Client: How can a nanobody grip a helical surface where acidic side chains lie beside nonpolar patches and a few basic groups? The target is the Act minimal PKS acyl carrier protein from Actinomycetes.

Target sequence: MSTLDMPRLKEIMRATADEDTDVDWEGDLLDQPFTDMGFDSLAVLEIATSIQQRFGLVMPDEVVAELTTPRSVIDYVNAHRPATA

Starting nanobody: QVQLQESGGGLVQAGGSLRLSCKASGITGRISLMTWYRQAPGKERELVALIFDDGRKFTVDSVKGRFTISRDNVQNTVYLEMNNLKPEDTAVYYCNAYTSEENENYWGQGTQVTVSS

Predicted complex (target, then binder):
């Protein structure tokens, strides 16, 4: 996987979601804060860990704290694949 | 044609300051994220700071409190204000502009920053 998009991010979010999450999976989630969907800081770190494993990139905890929406996560991940020429 | 042009680098003594600029031209899409990286000789390129188009920003711990990132969305320009520079900050600094709708990364050619002790 060389690119993160919303469908792939939803897969990771679903794997992390629990009974406390309240996600409209068919809605437009790009700009919805993770906390509004019931993902706490630990859950967001788990999402980031899964992304780091799948994409082979580093996401420092301090950066993850600033990635409050799916859009920001997607933009960060895709921006950090600079080796393409 | 898309061009990113860094400027503002140079030679400075430890404790000194520099302000880097990177102007992106020829980009027709929204630049959702602008990022500064640096690469010292013999080392891998590393993240320094980033800023989203809504103004949210991040600076890595090694430069936190010394470097400040900002951007001008009208001119598509990102800045890196570097204060209290240390010899370990010596590197080529690169800017990157990411356009989310096109899923494209654009890179500048880099600007040399050299901090002498």
């Amino acid at each position: 996987m060389s690119t993160l998009d919303m469908p792939r991010l939803k897969e990771i979010m679903r794997a992390t979601a629990d009974e406390d999450t309240d996600v409209d999976w068919e809605g437009d989630l790009l700009d919805q804060p993770f906390t509004d969907m019931g993902f706490d800081s630990l859950a967001v770190l788990e999402i980031a860990t899964s992304i780091q494993q799948r994409f082979g990139l580093v996401m420092p905890d301090e950066v993850v704290a600033e990635l409050t929406t799916p859009r920001s996560v997607i933009d960060y991940v895709n921006a950090h694949r600079p080796a393409t020429a | 044609q898309v061009q990113l042009q860094e400027s503002g680098g140079g030679l400075v003594q430890a404790g000194g300051s520099l302000r880097l600029s990177c102007k992106a031209s020829g980009i027709t899409g929204r630049i959702s994220l602008m990022t500064w990286y640096r690469q010292a000789p013999g080392k891998e390129r590393e993240l320094v700071a980033l800023i989203f188009d809504d103004g949210r920003k991040f600076t890595v711990d090694s430069v936190k409190g010394r470097f400040t990132i900002s951007r001008d969305n009208v001119q598509n320009t990102v800045y890196l204000e570097m204060n209290n520079l240390k010899p370990e900050d010596t590197a080529v600094y690169y800017c990157n502009a990411y356009t989310s709708e096109e899923n494209e990364n654009y890179w500048g050619q880099g600007t040399q920053v050299t901090v002498s002790s």

Consultant: It has to cover the nonpolar patches without burying charges that lack partners. Every structure and outcome here is computed, and none is measured. Numbering is sequential along each chain, rather than an antibody scheme, and all substitutions are in the binder.

Client: Is predicted binding diminished by L33K with F52I?

Consultant: Yes, diminished. Originally, L33 in CDR1 rests against target D75, and F52 in CDR2 against target L67 and S72. The variant has no reliable pose, so the cause is unclear.

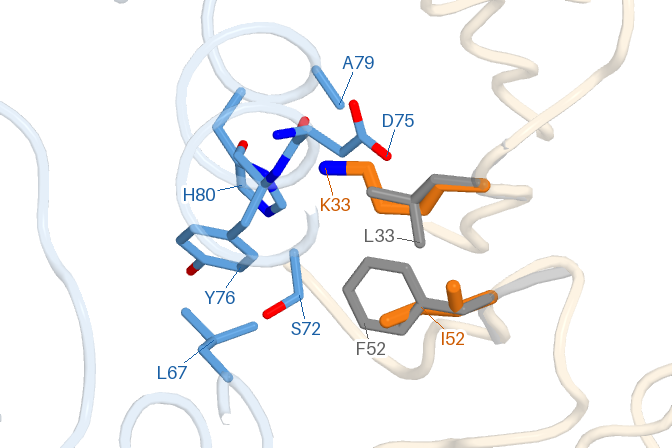
L33K and F52I overlaid on the earlier pose near target L67, S72 and D75, with old side chains gray, new ones orange and target residues blue. Throughout, dashed lines are the polar contacts of just the one model drawn; the text goes by what most predictions agree on, which may be fewer bonds.

Client: Do F58V, Y98R and S100N cost us predicted binding?

Consultant: Yes, some is lost. F58 in CDR2 covers target E62 and V63. In CDR3, Y98 lies across target D75, N78 and A79, while S100 grazes D75. Losing two aromatic rings may matter, but the variant cannot be placed confidently.

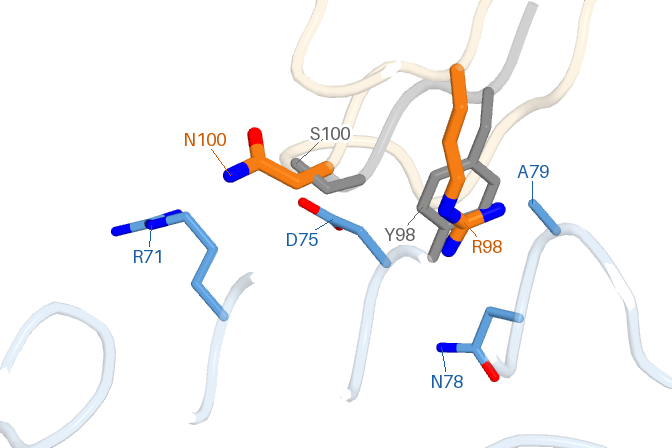
Y98R and S100N near target R71, D75, N78 and A79.

Client: Could T35Q, F58Y and N103D boost predicted affinity?

Consultant: Yes, they likely do, and all three carry forward. The longer Q35 in CDR1 reaches target H80 with a new hydrogen bond. Y58 preserves the ring's contacts, and D103 in CDR3 turns a glancing contact with target R81 into a salt bridge. Binder Y98 and N105 lose hydrogen bonds to target N78, but N105 gains one to the target A79 backbone.

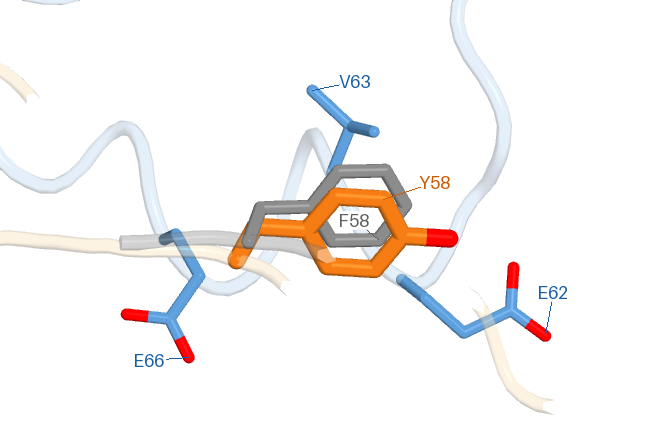
F58Y beside target E62, V63 and E66.

Client: Is D54A with K57R a predicted improvement over the best design so far?

Consultant: Yes, an improvement, and both stay. In CDR2, position 54 has no stable contact either way, and 57 only brushes target E66. Neighboring binder R56 trades a hydrogen bond to the E66 backbone for a salt bridge. Removing an acid may also suit this acidic surface.

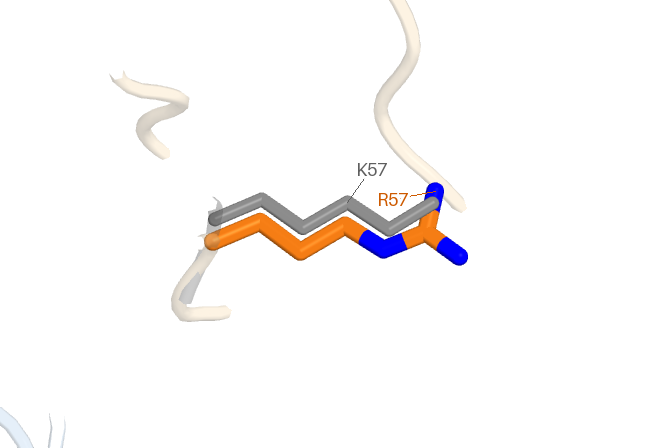
K57R, with no target residue close enough to draw.

Client: Is modelled binding diminished by G29K, R56N and S100R?

Consultant: No, it is about level, so they are not adopted. R100 gains a salt bridge to target D75, although near the like charge of target R71. N56 gives up the bridge to target E66 for a backbone hydrogen bond. Position 29 in CDR1 stays out of contact. Gains and losses may cancel.

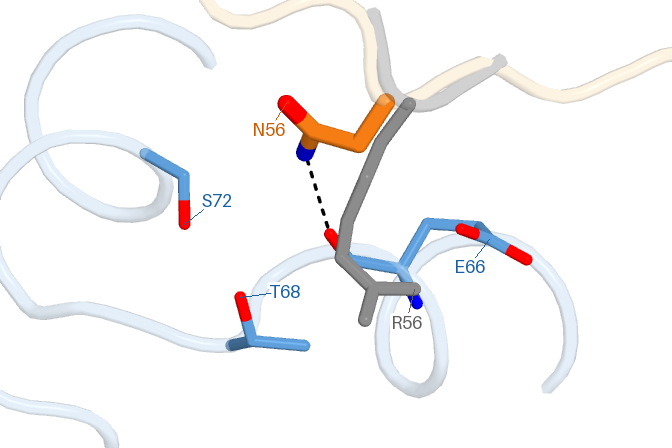
R56N near target E66, T68 and S72.

Client: Do Y98N and D103T cost anything in predicted binding?

Consultant: Yes, a great deal, and no dependable pose remains. They remove the ring on target N78 and A79 and the charge paired with target R81. Either loss could matter.

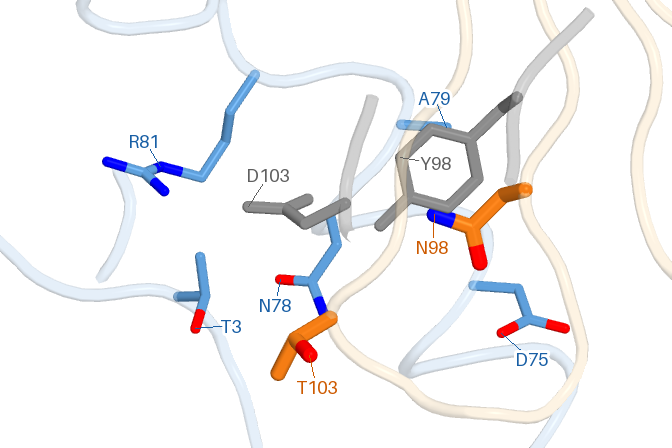
Y98N and D103T near target N78, A79 and R81.

Client: Could Y58V with D103T boost computed affinity?

Consultant: No, the pair likely reduces it. V58 still touches target E62 and V63 and adds E66, but neutral T103 hardly reaches target R81. The missing salt bridge is a plausible cause, though the smaller side chain at 58 may contribute.

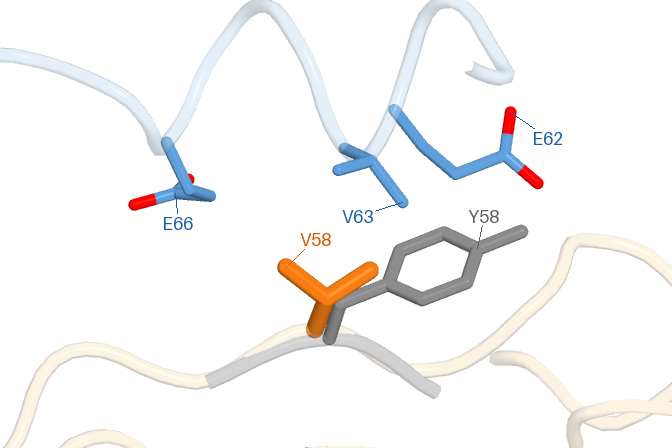
Y58V beside target E62, V63 and E66.

Client: Is R57K with S100D a predicted improvement?

Consultant: No, it's a large step backward. Lysine at 57 skims target E66 just as arginine does. D100, however, puts a carboxylate beside target D75 where serine was neutral, which suggests repulsion.

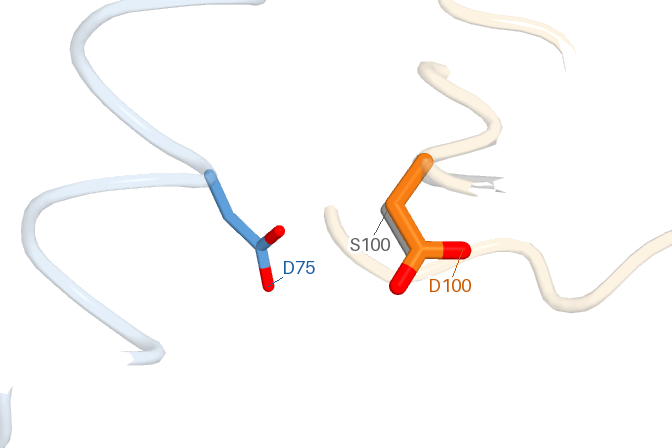
S100D beside target D75.

Client: Is expected binding diminished by L33T and Y98H?

Consultant: Yes, sharply. L33 by now only grazes target A79 and H80, whereas Y98 lies against target D75, N78 and A79. Suspicion again falls on replacing tyrosine, but without a trustworthy pose that remains a guess.

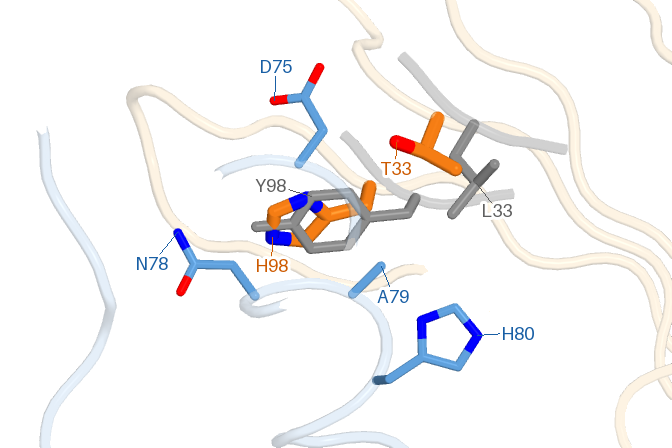
Y98H and L33T near target D75, N78, A79 and H80.

Client: Do S32A and S100R cost us predicted binding?

Consultant: No, the design gains, and both are kept. A32 in CDR1 sits against target D75 as serine did. R100 forms a salt bridge with D75 and lies along target R71 despite their shared charge, while binder R30 is no longer close to R71. Set beside the aspartate result, this suggests that position 100 benefits from positive charge.

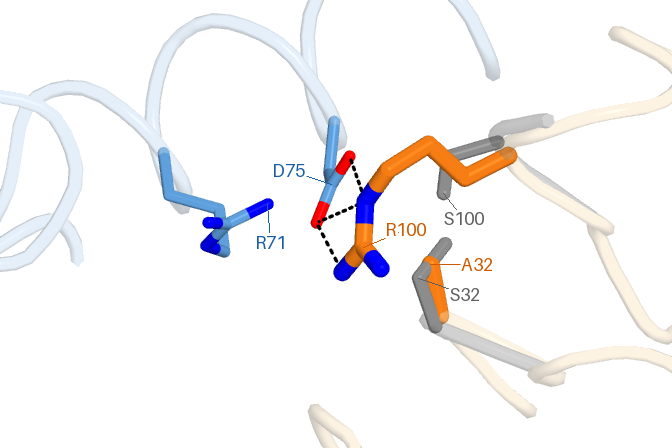
S100R and S32A near target R71 and D75.

Client: Could R30T with R56N boost modelled affinity?

Consultant: Yes, it likely does, and this becomes the best design so far. Position 30 in CDR1 has no lasting contact before or after. N56 loses the salt bridge but nestles against target E66 and hydrogen-bonds to its backbone. That bridge seems dispensable, although R56N also appeared in a level design and cannot take sole credit.

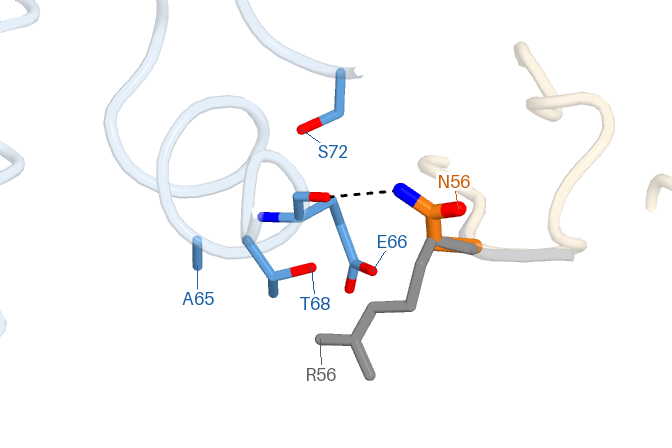
R56N near target A65, E66, T68 and S72.

Client: Is G29K with M34F a predicted improvement?

Consultant: No, it's on par, and neither is kept. Neither CDR1 position engages the target steadily, with the old or the new side chain.

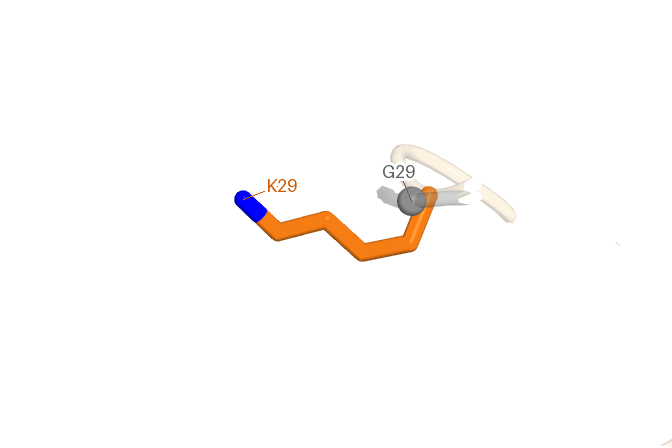
G29K, with no target residue within drawing range.

Client: Is computed binding diminished by R57K, Y98H and N105G?

Consultant: Yes, greatly. Position 57 remains marginal. H98 still meets target N78 and A79, but with a smaller, more polar ring. Glycine at 105 in CDR3 forfeits the hydrogen bond to the target A79 backbone. Either CDR3 substitution could be responsible.

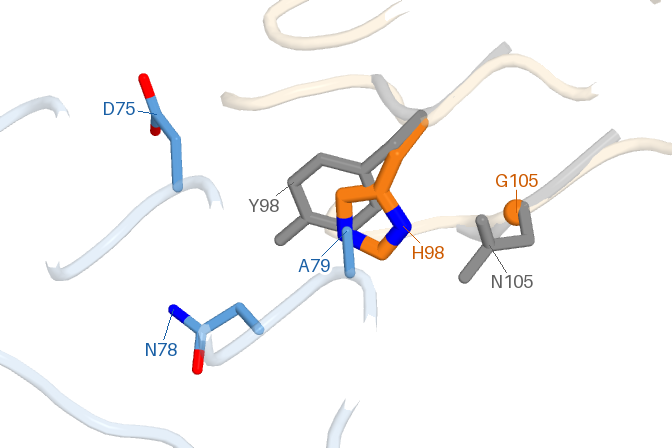
Y98H and N105G near target D75, N78 and A79.

Client: Do R57K and T99V cost any predicted binding?

Consultant: No, binding holds, though the best design so far stands. Position 57 still just brushes target E66, and 99 in CDR3 makes no regular contact. This suggests that the earlier losses involving R57K came mainly from the accompanying substitutions.

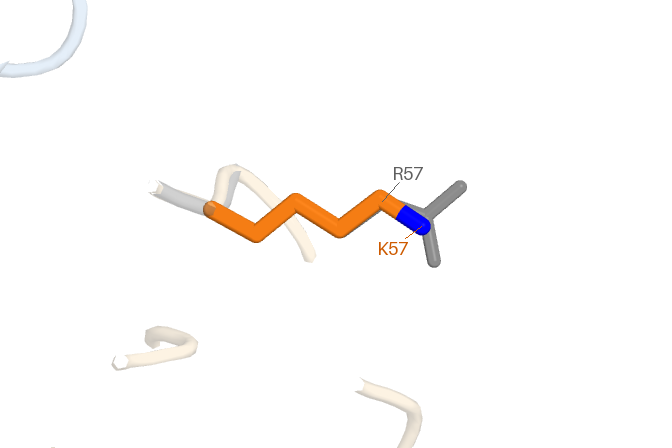
R57K, with no target residue near enough to show.

Client: Could Y58L, R100W and D103M boost expected affinity?

Consultant: No, they likely reduce it greatly. L58 still covers target E62 and V63, but W100 scarcely touches target D75, and M103 settles against target T3 and N78 instead of pairing with R81. Nonpolar bulk apparently cannot replace the two salt bridges.

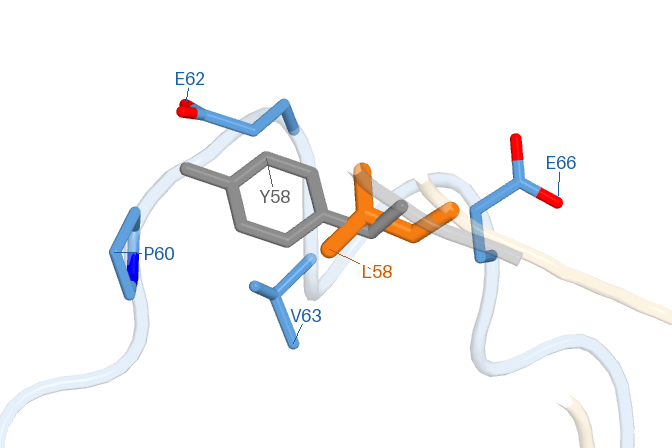
Y58L near target P60, E62, V63 and E66.

Client: Do A32L, F52M and R100M make a predicted improvement?

Consultant: No, they're a long step backward, with no credible pose. Leucine might crowd target D75, M52 removes the ring on target L67, S72 and Y76, and M100 cannot pair with D75. These effects cannot be separated.

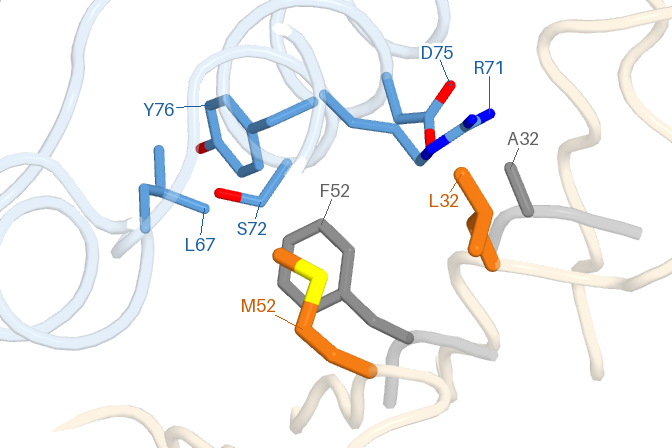
F52M and A32L near target L67, S72, D75 and Y76.

Client: Is modelled binding diminished by F52T with D103E?

Consultant: Yes, diminished. Small, polar T52 loses the phenylalanine's contacts, and binder N56 loses its hydrogen bond to target E66. E103 keeps the charge but not the bridge to target R81, so side-chain length probably matters too.

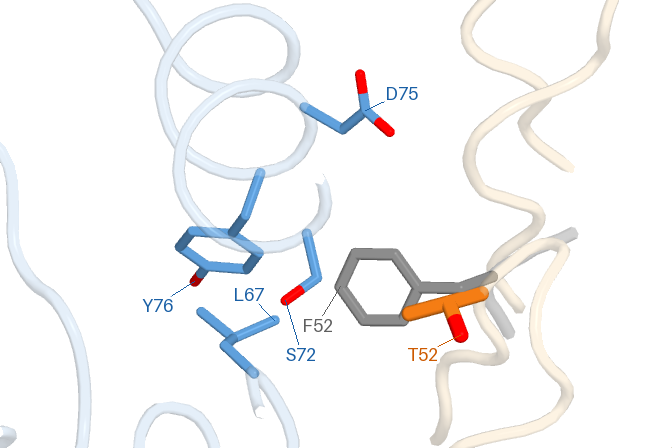
F52T near target L67, S72, D75 and Y76.

Client: Do Y98N and N105F cost us predicted binding?

Consultant: Yes, heavily. N98 lacks the ring that covers target N78 and A79, and phenylalanine's side chain cannot replace N105's hydrogen bond to the A79 backbone. The variant's placement is too uncertain to say more.

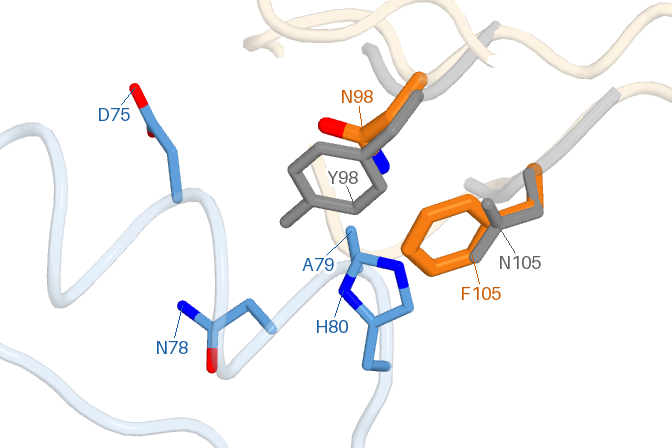
N105F and Y98N overlaid on the earlier pose near target N78, A79 and H80.

Client: Which design comes out best overall?

Consultant: The one carrying R30T, S32A, T35Q, D54A, R56N, K57R, F58Y, S100R and N103D. It is predicted to bind far better than the start, with a confidently modelled interface.

Final sequence: QVQLQESGGGLVQAGGSLRLSCKASGITGTIALMQWYRQAPGKERELVALIFDAGNRYTVDSVKGRFTISRDNVQNTVYLEMNNLKPEDTAVYYCNAYTREEDENYWGQGTQVTVSS

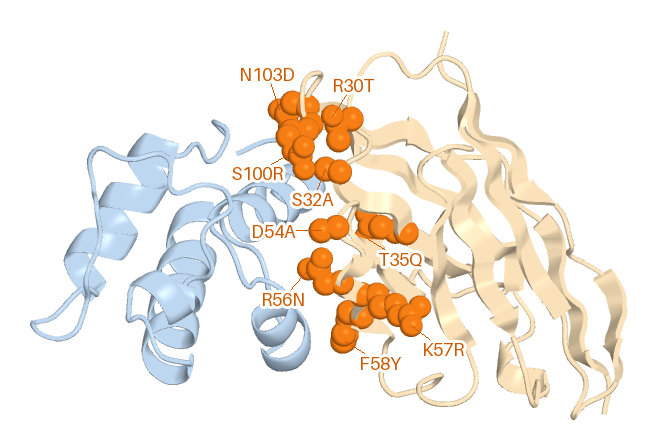
The final complex, with the target pale blue, the binder pale orange and side chains that differ from the start as orange spheres.

Client: What does this target want from a binder?

Consultant: The predictions favor aromatic rings at three binder positions: F52 on target L67, S72 and Y76, Y58 on target E62 and V63, and Y98 on target N78 and A79. They also favor matched charges, with R100 facing target D75 and the short acid D103 facing target R81. Neutral hydrogen-bonding side chains at binder 35, 56 and 105 suit target H80 and the backbones of E66 and A79, while a small residue at 32 fits against D75.

Substitutions always came in groups, so these individual preferences are inferences. The predictions argue against an acid at binder 100, replacing the aromatic rings, trading the salt bridges for nonpolar bulk, and giving up the hydrogen bond at 105.